# Fitting an antibody Fv to an archaeal HTH iclR-type domain

A protein surface that mixes charges, exposed backbone and greasy side chains poses an awkward chemical problem. A binder gains by covering the nonpolar parts, but every polar group it strips of water needs a new partner. The target here, an HTH iclR-type domain-containing protein from Archaea, offered such a surface across helices, loops and strands.

Target sequence: MHKAKKADEEKIKAIKKALKSRPDGLWIRELARASGLDKSTVSRYMSSYLASETQQEFLGRNKIIRLK

Starting Fv: VH: EVQLQESGTELVKPGASVKISCKASGYTFTDFSIHWVKQRPEQGLEWIGYIYTSDGDSKYNEKFKVKATLTADQSSSTAYMQLNSLTSEDSAVYFCKRPVSPGSKKDYWGQGTTLTVSS VL: DIELTQSPSSLSASLGGKVTITCKASQDISIFLGWYQHKPGKGPRLLIHYTSLSIPGIPSRFRGSGSGRDYSFSISNLEGGDIATYYCLQYHNGYTFGGGTKLEIK

Computed backbone of the complex, before any changes:
């Protein structure tokens, strides 16, 4: 059994840098591209480590995310 | 309700500096960036830059990198734009704005600050 | 820097008519484009976000479309209150306004 992993600080930095470059927000696919991470990793970080630091709402089929 | 209240009309001499204020109310100031826009009748609208009010991180349109300095004061919920080495080309109306959030009914703009640079 | 070429620079149209304004980007902006209405003495008003998504409360007669480098905005059933200058704004990389379109209604 593997123990639960802590947040990777380099991944948090990459995601936040991407979010800061787009103050109006962007959707998961674009955030993954801009941060260099796969969508499942970005989605997991948005629902956990970065949930309180971001605003996330659906616009049509896409979840739009911005850094607070 | 969200409001952005700018400083009033400014009349200044060439070569001086001016600091325009944008006081925010009706929302958590650190939750949104503040953006600045220049408006001249013949040149339309120009984006100057934005600042993240939580940590002071900012980005400028290249045309304004030397001209403008953006700051924010969390304790007063106020963003500032300083314009340096003023010339007649800096005479304009300057708006601050907050970005729209998803699901928001509108973006929010200050009332504008009219700057006149004259001899 | 991304440039936006907005056309036309001015329009004159009749009440109840329809107008179309275009905005061409110097590079692909991936639908990160909005449309603003600006009337003298007021701050600009956001009408359309992400190319085609209406801001809540904006009448459906304001419409946007496009992709890549080519974007358009239309106003149907023109009313006197639509007299304004309209701007596109890209926010794919930095922020750039188009040159504006002054709309007059006869």
């Amino acid at each position: 059994m593997h123990k639960a992993k802590k947040a990777d600080e380099e991944k948090i930095k990459a995601i936040k840098k991407a979010l800061k470059s787009r103050p109006d927000g962007l959707w998961i696919r674009e955030l993954a591209r801009a941060s260099g991470l796969d969508k499942s990793t970005v989605s997991r970080y948005m629902s956990s480590y970065l949930a309180s630091e971001t605003q996330q709402e659906f616009l049509g089929r896409n979840k739009i995310i911005r850094l607070k | 309700e969200v409001q952005l209240q700018e400083s009033g009309t400014e009349l200044v001499k060439p070569g001086a500096s001016v600091k325009i204020s944008c006081k925010a109310s009706g929302y958590t100031f650190t939750d949104f960036s503040i953006h600045w826009v220049k408006q001249r009748p013949e040149q339309g609208l120009e984006w100057i830059g934005y600042i993240y009010t939580s940590d002071g991180d900012s980005k400028y349109n290249e045309k304004f990198k030397v001209k403008a300095t953006l700051t924010a004061d969390q304790s007063s919920s106020t963003a500032y734009m300083q314009l340096n080495s003023l010339t007649s080309e800096d005479s304009a109306v300057y708006f601050c704005k907050r970005p729209v959030s998803p699901g928001s009914k509108k973006d929010y703009w200050g009332q504008g600050t009219t700057l006149t640079v004259s001899s | 820097d991304i440039e936006l070429t907005q056309s036309p620079s001015s329009l004159s149209a009749s009440l109840g008519g329809k107008v179309t304004i275009t905005c061409k980007a110097s590079q692909d902006i991936s639908i990160f484009l909005g449309w603003y209405q600006h009337k003298p003495g007021k701050g600009p008003r956001l009408l359309i976000h992400y190319t085609s998504l209406s801001i809540p409360g904006i009448p459906s007669r304001f419409r946007g479309s496009g992709s890549g480098r080519d974007y358009s905005f239309s106003i149907s059933n023109l009313e006197g209150g639509d007299i304004a200058t309209y701007y596109c704004l890209q926010y794919h990389n930095g922020y750039t306004f188009g040159g504006g379109t002054k709309l007059e209604i006869k």

Every structure and every change in binding described here came from computation, and none was measured at the bench. Residues are numbered sequentially along each chain, without an antibody numbering scheme. Binder residues carry a VH or VL label, and unlabelled residues belong to the target.

In the starting model, VH CDR-H2 met Lys20 at the end of a helix, while both chains surrounded the following loop at Pro23 and Asp24. VH CDR-H3 reached the strands, and VL covered Trp27, Leu59 and Ile64. Each mutant was made from, and compared with, the best design so far, called the template.

## VH S33V

In silico, S33V lowered affinity for the target. VH Ser33, in CDR-H1, had only grazed Pro23, whereas valine packed against it. However, neighbouring VH Asp31 and VH Phe32 lost their hold on Arg66. The branched side chain may have gained its contact at the cost of displacing the loop.

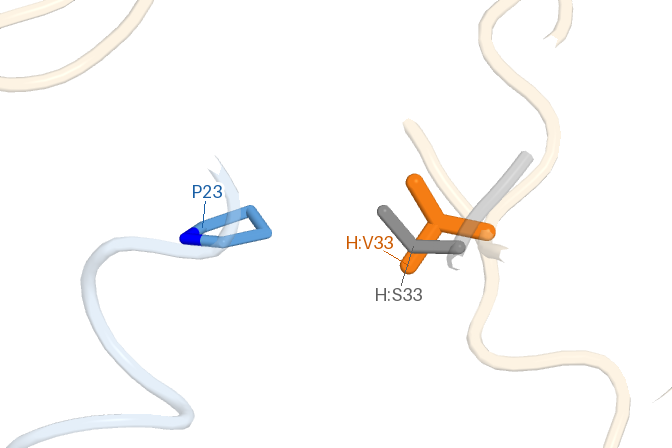
VH S33V beside target Pro23, with the old side chain gray, the new one orange and target residues blue, as in the other close-ups. Dashes in these pictures mark polar contacts in a single prediction; some don't hold up in repeat predictions, and the text doesn't count them.

## VH P99N

With P99N, predicted binding improved. VH Pro99, in CDR-H3, had packed on Asp24, while asparagine hydrogen-bonded to the backbone of Pro23. Further along, the VH Val100 backbone gained a bond to Asp24 and VH Ser101 gained one to Gln55, although the VH Gly103 backbone released Glu57. Replacing a rigid ring with a hydrogen-bond donor probably let the loop meet these polar groups better. This mutant became the template.

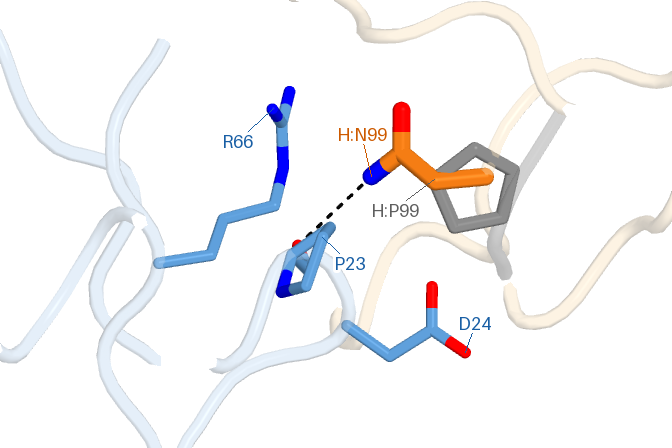
VH P99N with target Pro23, Asp24 and Arg66.

## VL Y95D

The Y95D swap brought a large predicted impairment of binding. VL Tyr95, in CDR-L3, had packed on Pro23 and Asp24 and hydrogen-bonded to the latter. Aspartate did neither and placed its negative charge close to Asp24, so lost packing was probably compounded by repulsion.

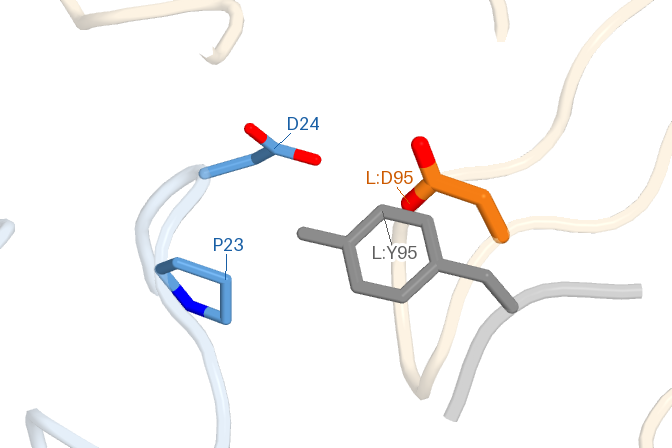
VL Y95D with target Pro23 and Asp24.

## VH D55L

D55L was predicted to be strongly affinity-reducing. VH Asp55, in CDR-H2, had formed a salt bridge with Lys20, and leucine found no lasting contact. The pose shifted, and CDR-H1 lost contacts with Arg66 and Pro23. Leucine cannot pair with a lysine's charge, and the shift suggested that this bridge helped position the whole Fv.

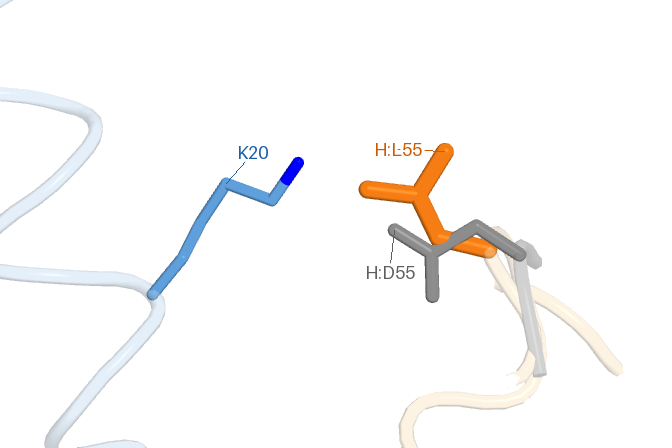
VH D55L with target Lys20, the template overlaid on the mutant's pose.

## VH S101D

In silico, S101D raised affinity. Aspartate kept the hydrogen bond that VH Ser101 had made from CDR-H3 to Gln55, but also brought a like charge near Glu57. A carboxylate may accept a bond from glutamine more strongly than a hydroxyl does, though the contacts alone did not explain the gain. The swap joined P99N in the template.

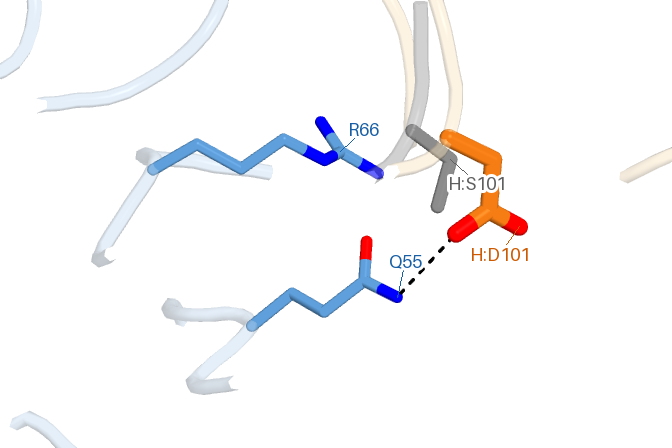
VH S101D with target Gln55 and Arg66.

## VH V100F

With V100F, modelled binding weakened sharply. VH Val100 had bonded to Asp24 through its backbone, whereas phenylalanine merely brushed Asp24 and Arg66. VL Phe32 also lost its packing on Arg22, Trp27 and Ile64. The larger side chain apparently disturbed the fit of CDR-H3, with effects that reached the other chain.

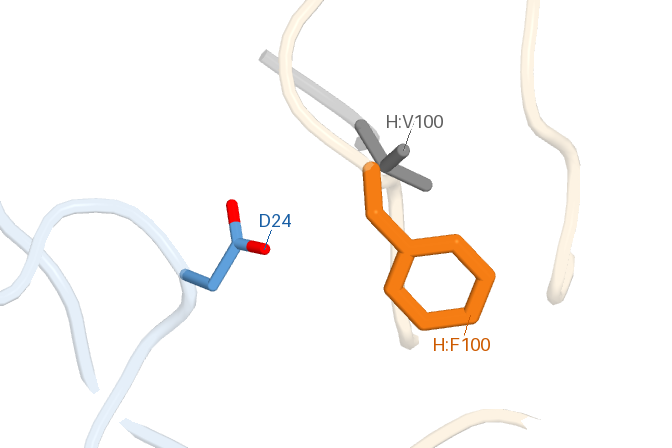
VH V100F with target Asp24.

## VL H49L

Changing the binder by H49L impaired predicted binding. VL His49, a framework residue just before CDR-L2, lay at the edge of contact with Asp24, and leucine made no steady contact. A polar neighbour may suit that carboxylate better, but so faint a contact explained little.

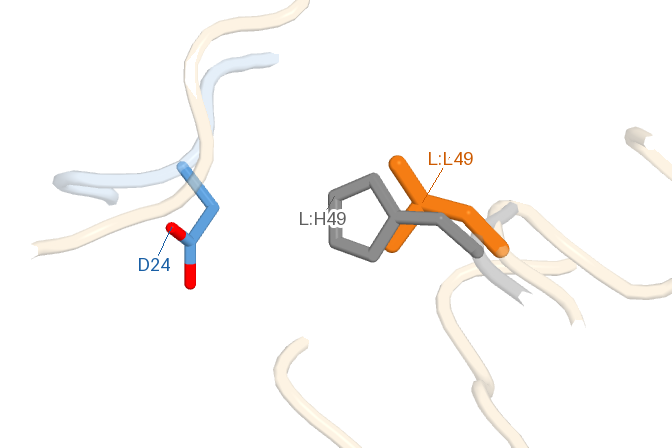
VL H49L with target Asp24.

## VL Y50D

The prediction for VL Y50D was a large loss of affinity. VL Tyr50, in CDR-L2, had hydrogen-bonded to the Asp24 backbone while packing on Leu59 and Ile64. The mutant could not be placed on the target with confidence, so its contacts were unknown. A short, charged side chain would be a poor cover for that hydrophobic patch.

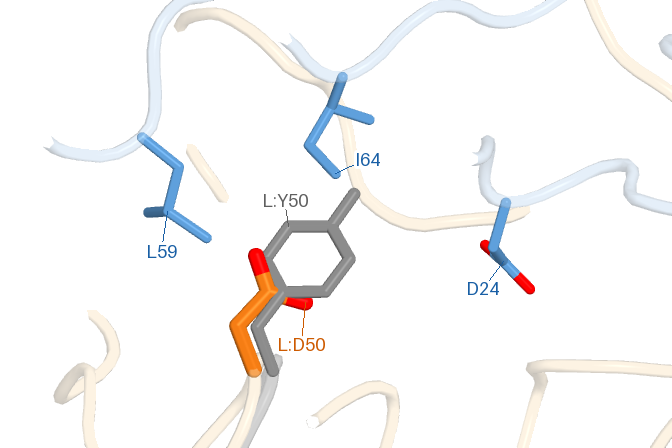
VL Y50D overlaid on the template's pose, with target Asp24, Leu59 and Ile64.

## VH Y50D

In silico, VH Y50D greatly lowered affinity. VH Tyr50, in CDR-H2, had packed on Pro23 and hydrogen-bonded to the backbone of Lys20 and Ser21. No reliable pose emerged with aspartate. Carbonyls exposed at the end of a helix need donors, and a carboxylate can neither donate to them nor replace a ring against proline.

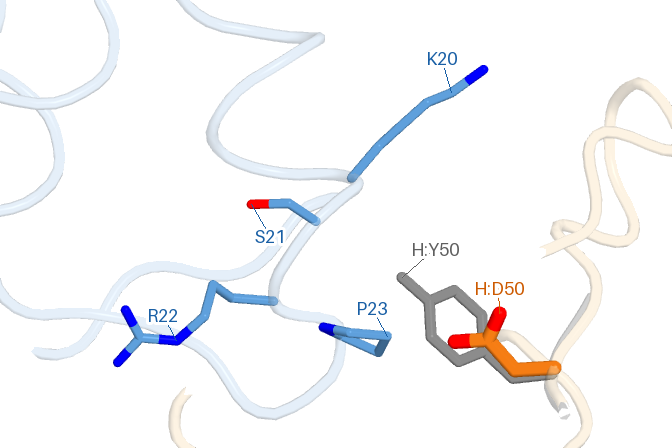
VH Y50D overlaid on the template's pose, with target Lys20, Ser21, Arg22 and Pro23.

## VH V100K

With V100K, predicted binding weakened. Lysine formed a salt bridge with Asp24 and a backbone bond to Arg66, but valine's backbone bond to Asp24 disappeared, as did the bond from VH Tyr52 to the Leu19 backbone. Both larger residues tried here lost that backbone link to Asp24, suggesting that loop geometry mattered more than an added charge pair.

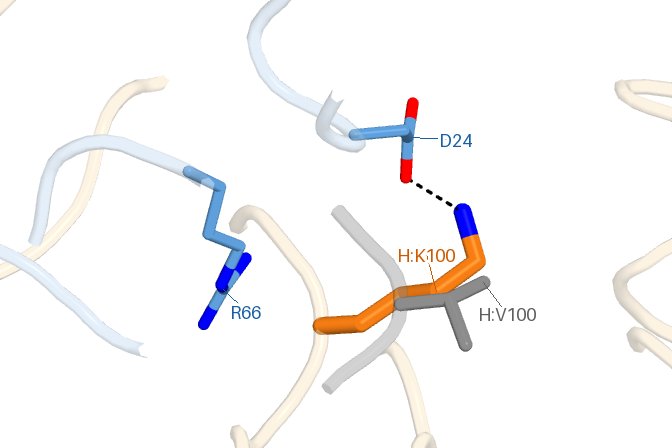
VH V100K with target Asp24 and Arg66.

## VH S33P

The S33P swap led to a predicted impairment. Like serine, proline hardly touched Pro23. New contacts appeared elsewhere, including a salt bridge from VH Lys105 to Glu57, but VH Asp31 released Arg66, VH His35 left Pro23 and VH Tyr52 lost Leu19. Proline's constrained backbone may have reshaped CDR-H1.

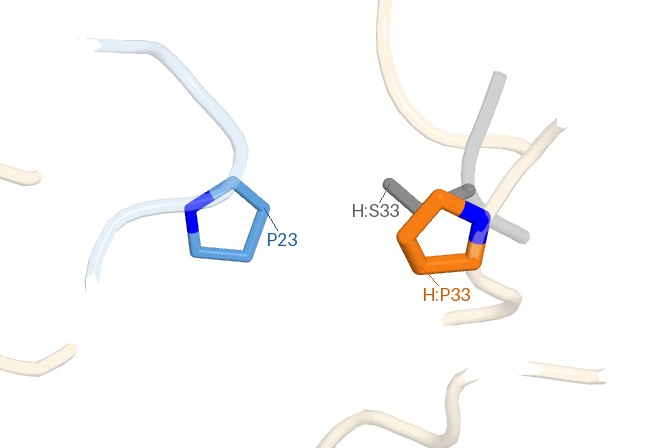
VH S33P with target Pro23.

## VH Y50L

VH Y50L was computed to be strongly affinity-reducing. Leucine still packed on Pro23 but could not reproduce tyrosine's bonds to the Lys20 and Ser21 backbone. CDR-H3 picked up contacts with Arg66, while CDR-H1 lost contacts with Arg66 and Pro23. Nonpolar packing alone seemed insufficient at this position.

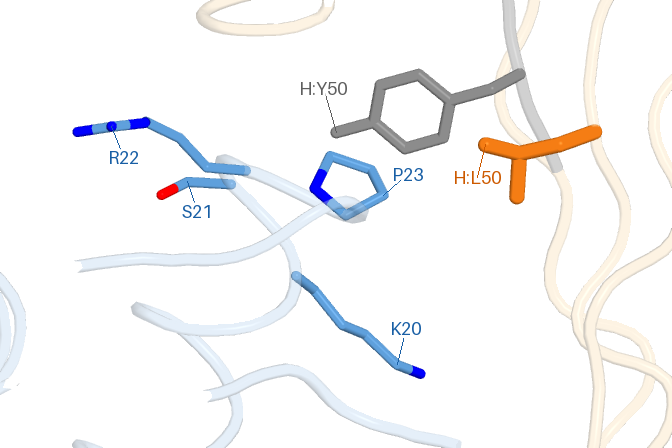
VH Y50L with target Lys20, Ser21, Arg22 and Pro23.

## VH S54D

In silico, S54D lowered affinity by a wide margin. VH Ser54, in CDR-H2, had made only glancing contact with Lys68, and aspartate formed no salt bridge or other steady contact. VH Asp31 and VH Phe32 lost Arg66, and VH Tyr52 lost Leu19. Another acid beside VH Asp55 and VH Asp57 may have strained the loop, although the local contacts did not account for so large a drop.

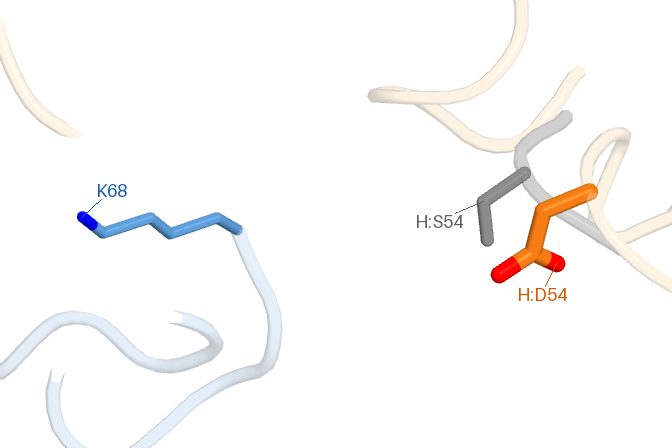
VH S54D with target Lys68.

## VH Y50E

With VH Y50E, predicted binding fell steeply, and the pose was too uncertain to read. Glutamate reaches further than aspartate but is no better as a donor to the Lys20 and Ser21 backbone. Taken with the aspartate and leucine mutants, this suggested that the site favored tyrosine's combination of ring and hydroxyl.

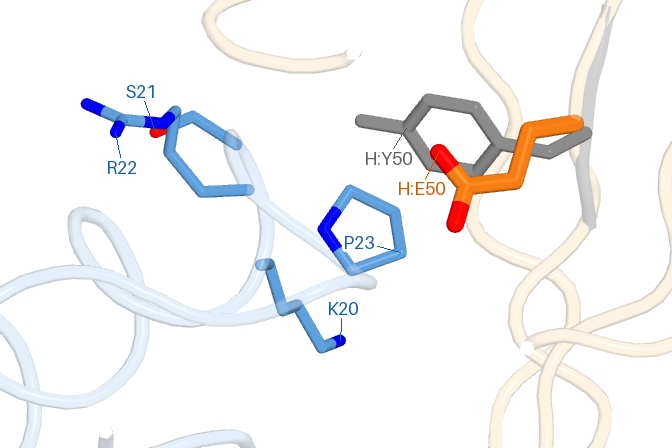
VH Y50E overlaid on the template's pose, with target Lys20, Ser21, Arg22 and Pro23.

## VH S33G

Changing the binder by S33G impaired computed binding. Glycine gave up serine's slight contact with Pro23, VH His35 stopped packing there, and VH Val100 lost its backbone bond to Asp24. Valine, proline and glycine had each cost contacts elsewhere, so serine probably served by supporting the surrounding loops.

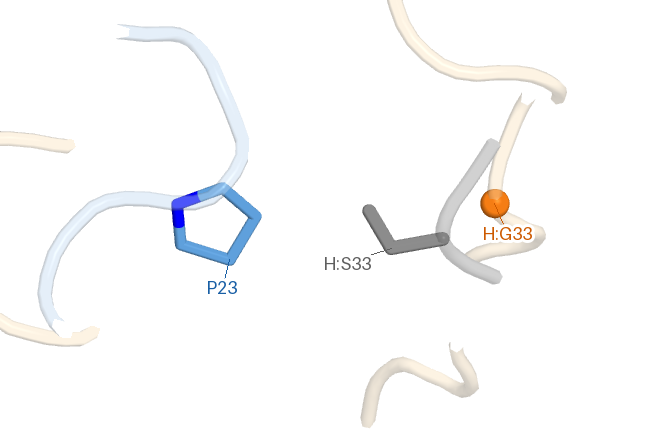
VH S33G with target Pro23.

## VH P102L

P102L was predicted to be affinity-enhancing. VH Pro102, in CDR-H3, had packed on Gln55, Glu57 and Arg66. Leucine kept those contacts, extended to Ile64 and Ile65, and made a backbone hydrogen bond to Gln55. VL Phe32 left Ile64, and VH Asp101 no longer sat close to Glu57. Better coverage of the strands, a backbone freed from the proline ring and reduced repulsion could all have contributed. This mutant became the template.

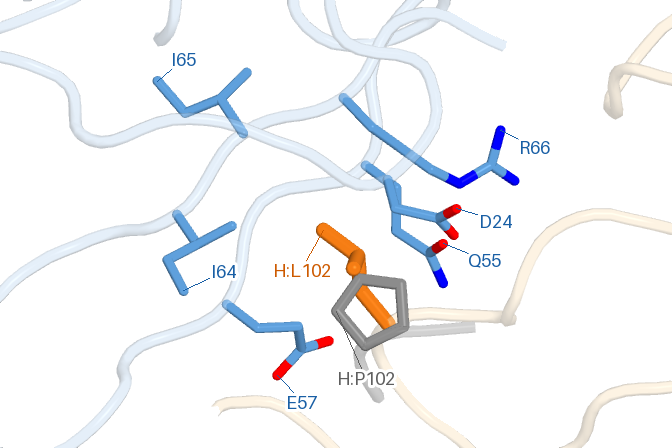
VH P102L with target Asp24, Gln55, Glu57, Ile64, Ile65 and Arg66.

## VH L102Q

In silico, L102Q lowered affinity. Glutamine still packed on Gln55, Glu57 and Arg66 and bonded to the Ile64 backbone, but it lost leucine's packing on the isoleucines and its backbone bond to Gln55. Contacts from CDR-H1 to Arg66 and from VH Val100 to Asp24 also went. The new polar contacts apparently did not repay the loss of hydrophobic fit.

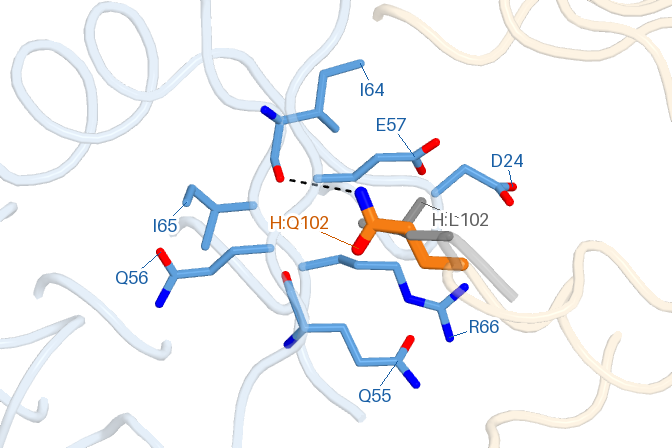
VH L102Q with target Asp24, Gln55, Gln56, Glu57, Ile64, Ile65 and Arg66.

## VH Y52W

With Y52W, predicted binding held about steady. Like VH Tyr52 in CDR-H2, tryptophan hydrogen-bonded to the Lys20 backbone and packed on Lys20, Pro23 and Leu67. The VL Ser30 backbone gained a bond to Trp27, without clear benefit. Both side chains combine a ring with a donor, which probably made them interchangeable here. The template kept tyrosine.

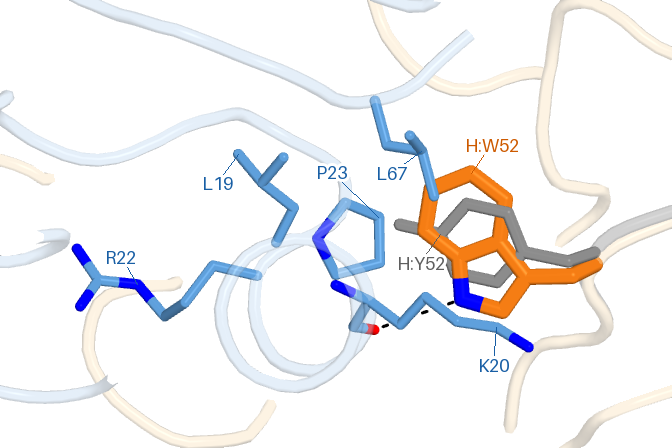
VH Y52W with target Leu19, Lys20, Arg22, Pro23 and Leu67.

## The resulting design

The best design carried VH P99N/S101D/P102L, all in CDR-H3. Its interface was modelled with confidence, and it was predicted to bind far better than the starting Fv.

Final Fv: VH: EVQLQESGTELVKPGASVKISCKASGYTFTDFSIHWVKQRPEQGLEWIGYIYTSDGDSKYNEKFKVKATLTADQSSSTAYMQLNSLTSEDSAVYFCKRNVDLGSKKDYWGQGTTLTVSS VL: DIELTQSPSSLSASLGGKVTITCKASQDISIFLGWYQHKPGKGPRLLIHYTSLSIPGIPSRFRGSGSGRDYSFSISNLEGGDIATYYCLQYHNGYTFGGGTKLEIK

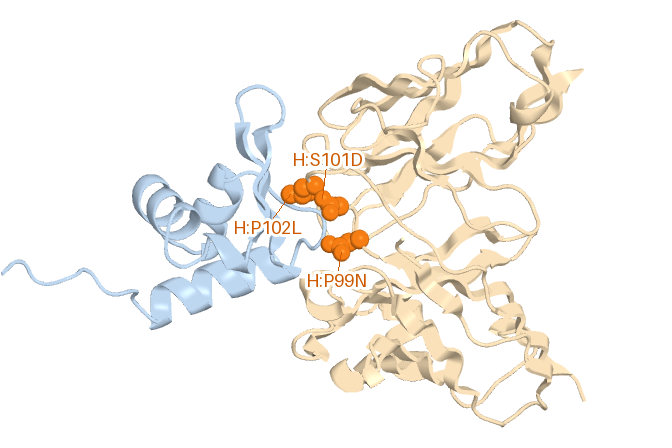
The final complex, with the target pale blue, the binder pale orange and the side chains that differ from the start as orange spheres.

## What this target wants from a binder

Around Lys20 to Asp24, the predictions favored aromatic side chains that also donate hydrogen bonds: tyrosine at VH 50, VL 50 and VL 95, and tyrosine or tryptophan at VH 52. VL Tyr50 also covered Leu59 and Ile64. The charge of Lys20 called for an acid at VH 55, accompanied by VH Asp57. VL Ile31 and VL Phe32 covered Trp27, and VH Asp31 and VH Phe32 met Arg66, though none of these positions was varied.

In CDR-H3, the predictions favored asparagine at VH 99 for the Pro23 backbone, compact valine at VH 100, aspartate at VH 101 for Gln55, and hydrophobic leucine at VH 102 against the strands. They also favored keeping VH Ser33, VH Ser54 and VL His49, despite their faint contacts.

They disfavored acids in place of the interface tyrosines or at VH 54, larger side chains at VH 100, and glutamine in place of leucine at VH 102. A new contact was a poor guide on its own, since several mutants gained one while loosening the arrangement around Pro23, Asp24 and Arg66.